The target is a GNAT family protein from Flavobacterium.

Target sequence: MCYPFLIIDKATNQVAGSTRYGYLNHASQKCEIGWTWYGKDFQRTGLNKACKYELLNFGFEKIQFNRIQFSADLENTRSQNAIEKLGAVKEGLFRNNYIDSEGKSKDDVYYSIILEEWENTKCEYFGEFV

Starting antibody Fv, numbered sequentially along each chain: VH: QVQLQQSGPELVRPGVSVKISCKGSGYTFTDFSIHWVKQSHAESLEWIGVIVPSAGKANYNQKFKDKATMTVDISSSTAYLELARLTSEDSAIYYCARTEPKARGLAYWGQGTLVTVSS VL: DIVMTQTPKFLLVSAGDKVTITCKASQSVYKVLTWYQQKPGQSPKLLIYYASNRYTGVPDRFTGSGYGTDFTFTISTVQAEDLAVYFCQQTFKLPRTFGGGTKVEIK

Predicted starting complex, target first:
Amino acid sequence: MCYPFLIIDKATNQVAGSTRYGYLNHASQKCEIGWTWYGKDFQRTGLNKACKYELLNFGFEKIQFNRIQFSADLENTRSQNAIEKLGAVKEGLFRNNYIDSEGKSKDDVYYSIILEEWENTKCEYFGEFV
Amino acid sequence: QVQLQQSGPELVRPGVSVKISCKGSGYTFTDFSIHWVKQSHAESLEWIGVIVPSAGKANYNQKFKDKATMTVDISSSTAYLELARLTSEDSAIYYCARTEPKARGLAYWGQGTLVTVSS
Amino acid sequence: DIVMTQTPKFLLVSAGDKVTITCKASQSVYKVLTWYQQKPGQSPKLLIYYASNRYTGVPDRFTGSGYGTDFTFTISTVQAEDLAVYFCQQTFKLPRTFGGGTKVEIK
Repeated sequence: MCYPFLIIDKATNQVAGSTRYGYLNHASQKCEIGWTWYGKDFQRTGLNKACKYELLNFGFEKIQFNRIQFSADLENTRSQNAIEKLGAVKEGLFRNNYIDSEGKSKDDVYYSIILEEWENTKCEYFGEFV
Repeated sequence: QVQLQQSGPELVRPGVSVKISCKGSGYTFTDFSIHWVKQSHAESLEWIGVIVPSAGKANYNQKFKDKATMTVDISSSTAYLELARLTSEDSAIYYCARTEPKARGLAYWGQGTLVTVSS
Repeated sequence: DIVMTQTPKFLLVSAGDKVTITCKASQSVYKVLTWYQQKPGQSPKLLIYYASNRYTGVPDRFTGSGYGTDFTFTISTVQAEDLAVYFCQQTFKLPRTFGGGTKVEIK
């Protein structure tokens, strides 16, 4: 189950991109944040971090998820570095977890933030939004 | 090459304040939090707090809330630790350190600033 | 605050010996536990993160293990250059808290 969001730039009042909660599981109170894209004019503007903050804050404080996770391809160091800069904790490698556009099985790396650490993570990694 | 360069040693009298600097280079200063750590003796490390440079927002260990003030100057890529109303218990080496996100730990440390409070 | 209890406080060993240091957290920190080495006159150096991962450039003789509340740091074959104070630190919650340190001396 997923729940998509539109990202709107306040300065221009234009649709800047989209993102979503994926793998939403209310019984276990968990989800994954991902499937994020931005229009070309909105890339490299700081918008991604602001959007991740809003989704994390809403997820932990309103929906009350216990766990929010992120994933990236094992070979995608740029995405891994970006997830780590959110304060997410690396949990492990999932072997052959998806098929790429060329039909090859690929490994994913999984990260999470859990409810118990959210207030501290918010202060340390997202202080500009608090 | 990431480098944190701290200001030199301070010898001060009780009751005054001291301000320690920590200049970051070799990286984008606003991308990483700066932590401050007190070392009273060889086997005593205490975490003072963390400051987020992009916002100037600090979070303090409650033990140091009334003693320490952390600030930043983004234009000079410099973090500051001010210690107020010094006593002999404040004599220590003070370190600044930057996080390494993949490790969720302090991988880059300044050389330390010795503060000596004498009567 | 999460209290980190580190033992022993002092070890006197011979070159080639195995060194074992433990840290116990007052509540679960999962695997979010870091080990530092501080040689005389130097700043701390990050050795182990997430309980068991060696940081870049750290020799294989340094290892860590543990999860939850009980953590172990080991030097498999201690060398003269390993004379230092070793600290654990939990990095799970604020305030970040250090263990009391373990001074390792070589005969």

All structures and changes in binding described here are computed predictions, not measurements.

The first mutant carries light-chain R96K, replacing an arginine that forms a salt bridge with target Glu124. The swap is computed to be favorable, and this mutant becomes the incumbent, the design on which the next is built and against which it is judged. Lysine keeps the salt bridge. Its smaller charged group may fit better beside the glutamate, though the contacts alone do not explain the gain.

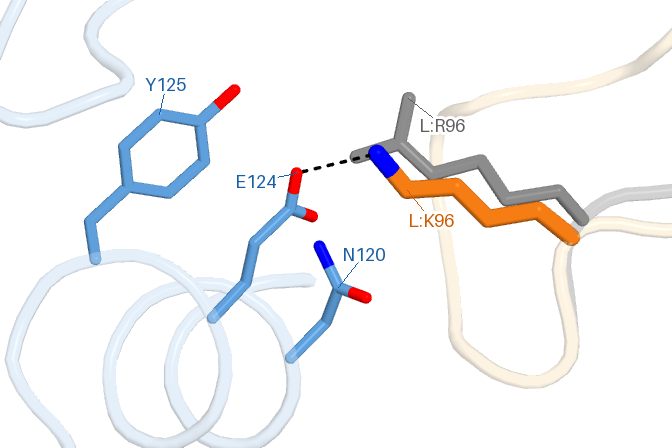
Light-chain R96K is shown with the old side chain in gray, the new one in orange, and target Asn120, Glu124 and Tyr125 in blue. These views use one predicted model apiece and draw its polar contacts as dashes; the text goes by what most predictions agree on, which may be fewer bonds.

Heavy-chain R104H is paired with light-chain L94T. The arginine forms a salt bridge with target Glu117, hydrogen-bonds to the Gly87 backbone and rests on Val89; the leucine lies against target Asn120 and bonds to it through its own backbone. The pair is computed to be strongly unfavorable. Threonine still hydrogen-bonds to Asn120, but histidine only grazes the target, and a salt bridge from heavy-chain Asp31 to target Lys85 also disappears. Histidine probably lacks the reach and charge to replace arginine.

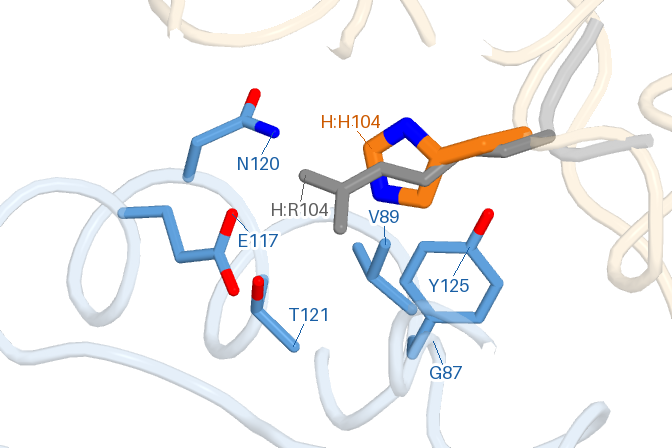
Heavy-chain R104H is shown with target Gly87, Val89, Glu117 and Tyr125.

Light-chain F92N/L94W replaces the same leucine and a phenylalanine that lies across target Ile114, Glu116 and Glu117. The computed effect is unfavorable. Tryptophan spreads over target Asn120, Cys123 and Glu124 and hydrogen-bonds to the last, but asparagine scarcely reaches Glu117, and heavy-chain Arg104 loses its salt bridge. Losses around the missing phenyl ring may outweigh what tryptophan adds.

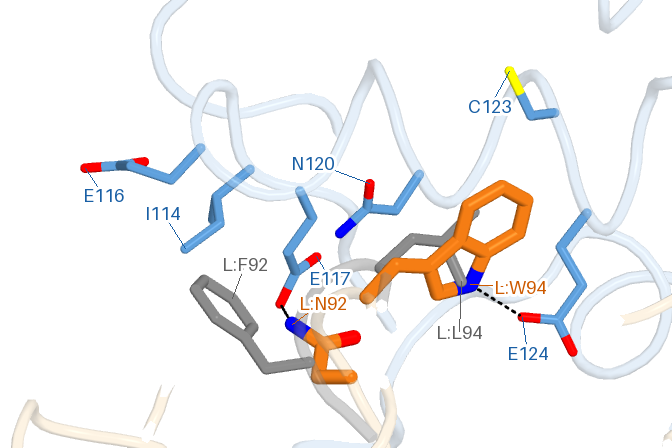
Light-chain F92N/L94W is shown with target Ile114, Glu116, Glu117, Asn120, Cys123 and Glu124.

Heavy-chain V52I/P101L alters a valine touching target Gly127 and a proline against target Glu84 and Lys85. This mutant is computed to be unfavorable. Isoleucine shifts to target Glu124 and leucine to Asn81 and Lys85, while heavy-chain Phe32 and Arg104 lose their packing. Removing the proline may loosen CDR-H3, although neither swap is tested alone.

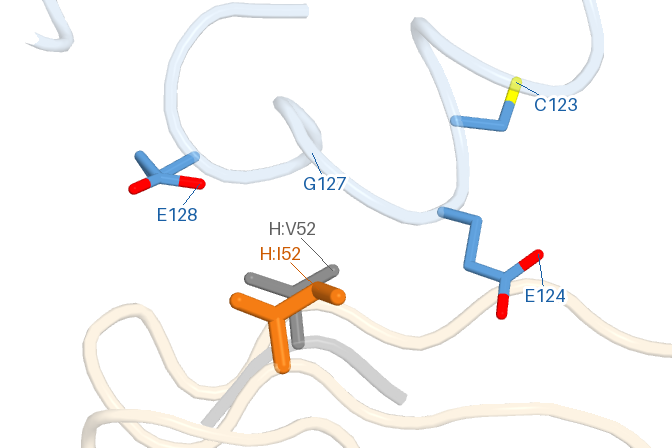
Heavy-chain V52I is shown with target Cys123, Glu124, Gly127 and Glu128.

Heavy-chain F32I/S33F/V52T comes with light-chain K31G. The phenylalanine rests on target Lys85, the serine grazes Glu124, the valine meets Gly127, and the lysine hydrogen-bonds to the target's Lys90 backbone. Together the swaps are computed to be unfavorable. The new phenylalanine reaches target Glu124 and Tyr125, but isoleucine and glycine make no lasting contact and threonine makes little. One added ring apparently cannot repay losses in both chains.

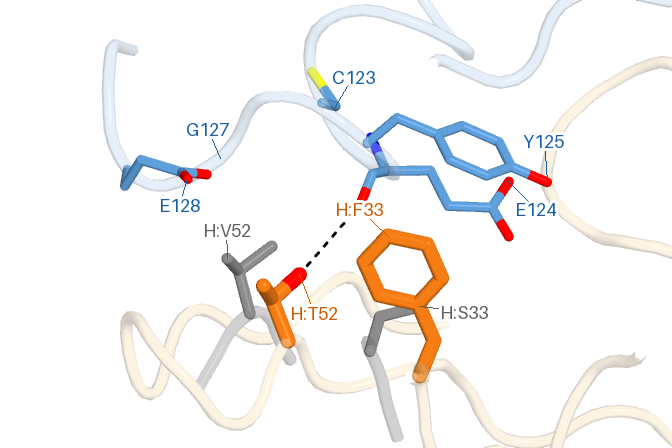
Heavy-chain S33F/V52T is shown with target Glu124, Tyr125, Gly127 and Glu128.

Heavy-chain P101L/R104A and light-chain F92Y/L94Q replace the proline on target Glu84 and Lys85, the arginine paired with Glu117, the phenylalanine over Ile114 and the leucine on Asn120. The result is computed to be strongly unfavorable. The antibody can no longer be placed reliably, so its new contacts are unknown. Losing the arginine's charge and hydrogen bond is one plausible contributor.

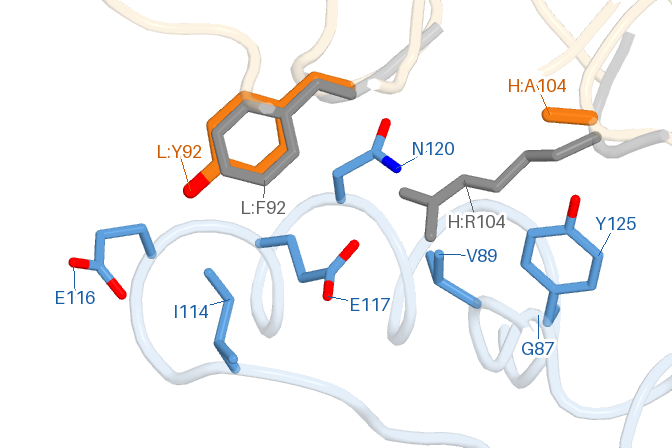
Light-chain F92Y and heavy-chain R104A are laid onto the earlier design's pose, with target Gly87, Val89, Ile114 and Glu117.

Heavy-chain F32L/T99S/K102L is combined with light-chain F92Y. The heavy-chain phenylalanine touches target Lys85, the threonine and lysine skim target Glu124 and Glu84, and the light-chain ring covers target Ile114, Glu116 and Glu117. The computed change is strongly unfavorable, and no dependable binding geometry emerges. Altering both packed phenylalanines may matter more than changing the two marginal contacts.

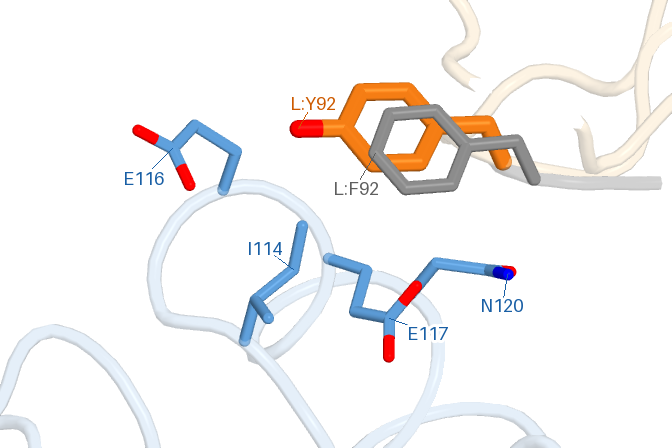
Light-chain F92Y is shown with target Ile114, Glu116, Glu117 and Asn120.

Heavy-chain H35Y and light-chain F92H replace a histidine hydrogen-bonded to target Glu124 and that same light-chain ring. They are computed to be strongly unfavorable, leaving the arrangement of the complex uncertain. Tyrosine may crowd the histidine's site, while a smaller, more polar ring may cover target Ile114 poorly.

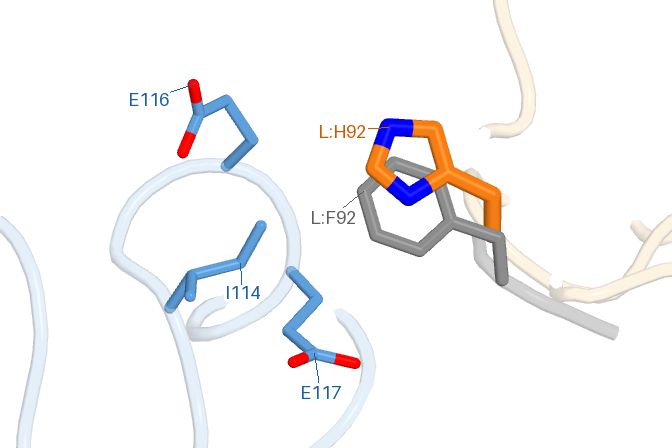
Light-chain F92H is laid onto the earlier design's pose, with target Ile114, Glu116 and Glu117.

Light-chain Y50R exchanges a tyrosine that sits against target Val89. This single swap is computed to be strongly unfavorable. The predicted complex is too uncertain to give new contacts, but a flexible, charged side chain is probably a poor substitute for a flat ring against valine, and nearby target Lys90 may repel it.

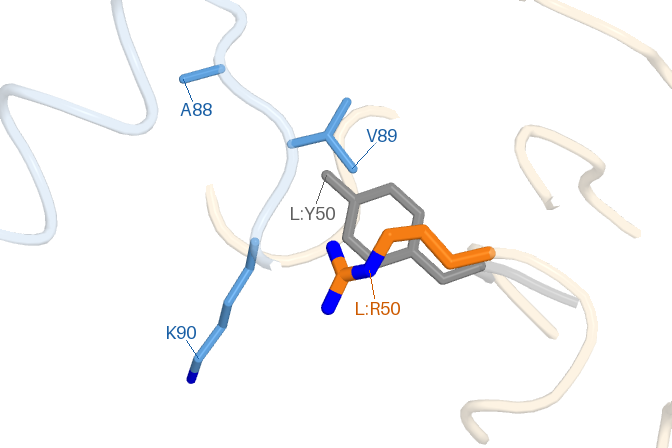
Light-chain Y50R is laid onto the earlier design's pose, with target Ala88, Val89 and Lys90.

Heavy-chain S54A removes the hydroxyl from a serine that only brushes target Glu128. The swap is computed to be roughly neutral, and the incumbent stays. Alanine makes the same glancing contact, suggesting that the hydroxyl contributes little.

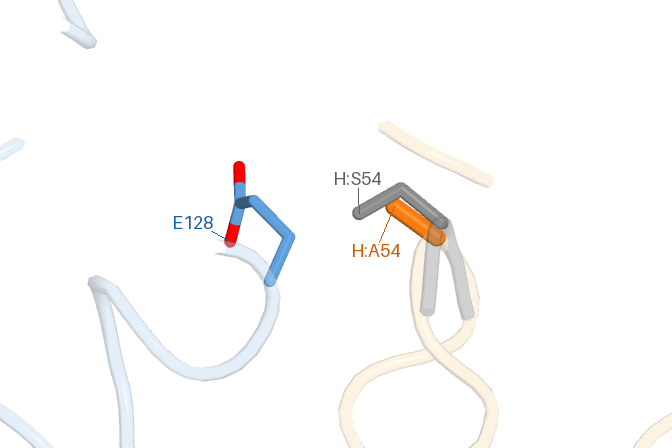
Heavy-chain S54A is shown with target Glu128.

Heavy-chain V52G/S54T joins light-chain Y50G/L94K. In order, the old residues meet target Gly127, Glu128 (faintly), Val89 and Asn120. The combination is computed to be strongly unfavorable, with no trustworthy placement on the target. The glycines remove packing side chains and add flexibility, either of which could contribute.

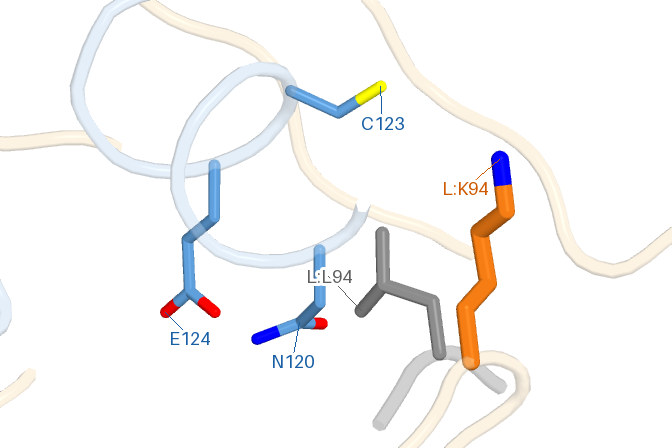
Light-chain L94K is laid onto the earlier design's pose, with target Asn120, Cys123 and Glu124.

Heavy-chain F32G/S54K/K57R accompanies light-chain Y50R. The two aromatic residues rest on target Lys85 and Val89, while the serine skims target Glu128 and the lysine skims Gly127 and Val130. This mutant is computed to be strongly unfavorable, and its contacts cannot be assigned. Y50R has a similar effect alone and may be enough to explain the result; extra positive charge near Glu128 does not rescue it.

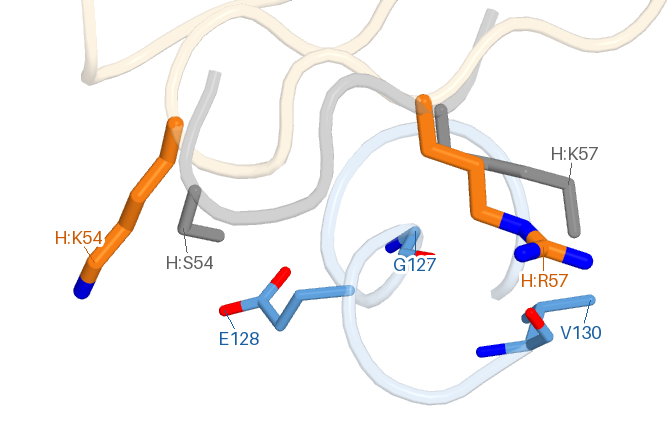
Heavy-chain S54K/K57R is shown with target Gly127, Glu128 and Val130.

Heavy-chain S33A and light-chain L94F change the serine grazing target Glu124 and the leucine on target Asn120. Their computed effect is about neutral, so neither is kept. Both new residues reproduce the old contacts, although heavy-chain Asp31 loses its salt bridge with target Lys85. Light-chain position 94 seems to tolerate another hydrophobic side chain, perhaps because its hydrogen bond comes from the backbone.

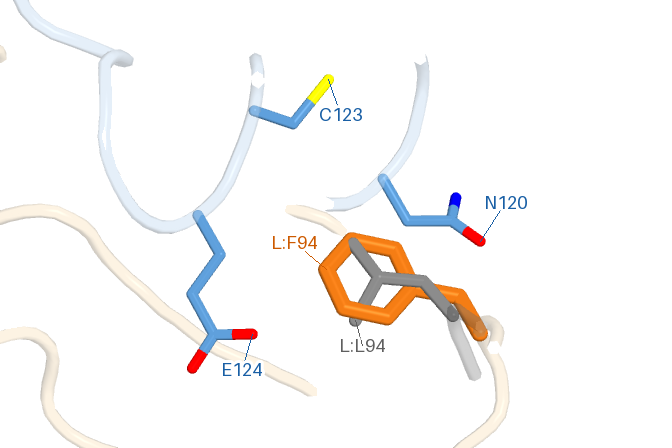
Light-chain L94F is shown with target Asn120, Cys123 and Glu124.

Heavy-chain F32Y/S33I/S54V/E100D alters the ring on target Lys85, the serines brushing target Glu124 and Glu128, and a glutamate with no persistent contact. The set is computed to be strongly unfavorable and yields no reliable complex. Branched hydrophobic side chains may suit these acidic neighbors poorly, but the cause cannot be isolated.

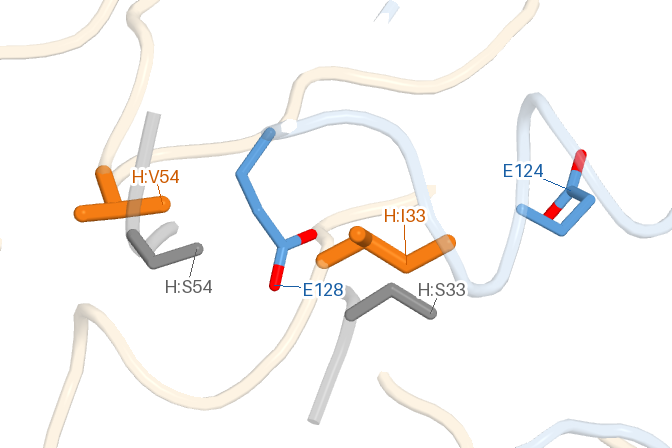
Heavy-chain S33I/S54V is shown with target Glu124 and Glu128.

Light-chain Y50F/L94M replaces the tyrosine on target Val89 and the leucine on target Asn120. The pair is computed to be favorable and becomes the incumbent. Phenylalanine stays on Val89, so that contact does not need the hydroxyl. Methionine spans Asn120 and target Glu124, which also gains a hydrogen bond from heavy-chain Ser33 and packing from heavy-chain Val50. The flexible methionine may help both chains close around Glu124, though the two swaps are not separated.

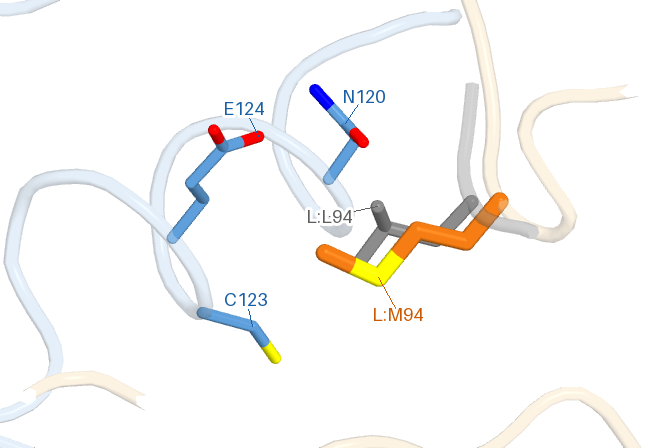
Light-chain L94M is shown with target Asn120, Cys123 and Glu124.

Heavy-chain S33N/P53T/T99E comes with the light-chain reversion F50Y. In the incumbent, the serine hydrogen-bonds to target Glu124, the proline has no stable contact, the threonine grazes Glu124, and the phenylalanine rests on target Val89. This mutant is computed to be favorable and takes over as incumbent. Asparagine bonds to the Glu124 backbone, glutamate packs against and hydrogen-bonds to target Tyr125, tyrosine keeps Val89, and the new threonine stays out of steady contact.

Elsewhere, heavy-chain Asn59 gains a hydrogen bond to the target's Cys123 backbone and light-chain Tyr30 gains one to target Glu116, while heavy-chain His35 loses its bond to Glu124. The added bonds may outweigh both that loss and the like charge that heavy-chain Glu99 brings near Glu124, but no single swap can take the credit.

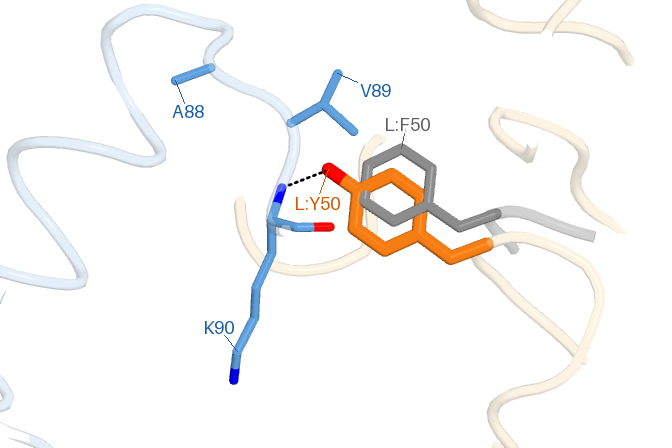
Light-chain F50Y is shown with target Ala88, Val89 and Lys90.

The best design overall carries heavy-chain S33N/P53T/T99E and light-chain L94M/R96K. Its interface is predicted with confidence, and its binding is computed to be far more favorable than that of the starting antibody.

Final sequence: VH: QVQLQQSGPELVRPGVSVKISCKGSGYTFTDFNIHWVKQSHAESLEWIGVIVTSAGKANYNQKFKDKATMTVDISSSTAYLELARLTSEDSAIYYCAREEPKARGLAYWGQGTLVTVSS VL: DIVMTQTPKFLLVSAGDKVTITCKASQSVYKVLTWYQQKPGQSPKLLIYYASNRYTGVPDRFTGSGYGTDFTFTISTVQAEDLAVYFCQQTFKMPKTFGGGTKVEIK

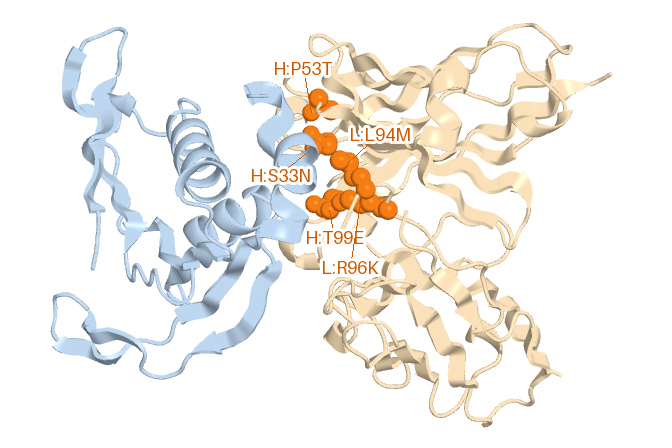
The whole final complex is shown with the target in pale blue, the antibody in pale orange, and side chains that differ from the start as orange spheres.

The predictions favor a binder that meets this target's glutamates with long, positively charged side chains: light-chain Lys96 at Glu124, heavy-chain Arg104 at Glu117 and light-chain Lys93 at Glu116. Around target Asn120 to Tyr125, they favor a flexible hydrophobic residue such as methionine at light-chain 94, together with hydrogen-bonding residues at heavy-chain 33, 59 and 99, although this support comes from combined swaps.

They also favor tyrosine or phenylalanine at light-chain 50 against target Val89, where arginine is the clearest swap to avoid. Light-chain Phe92 over target Glu116 and Glu117, and heavy-chain Phe32 and Pro101 at target Lys85, appear worth keeping. Every mutant that changes one of these three, or heavy-chain Val52 or Arg104, is computed to be unfavorable, though always in the company of other swaps.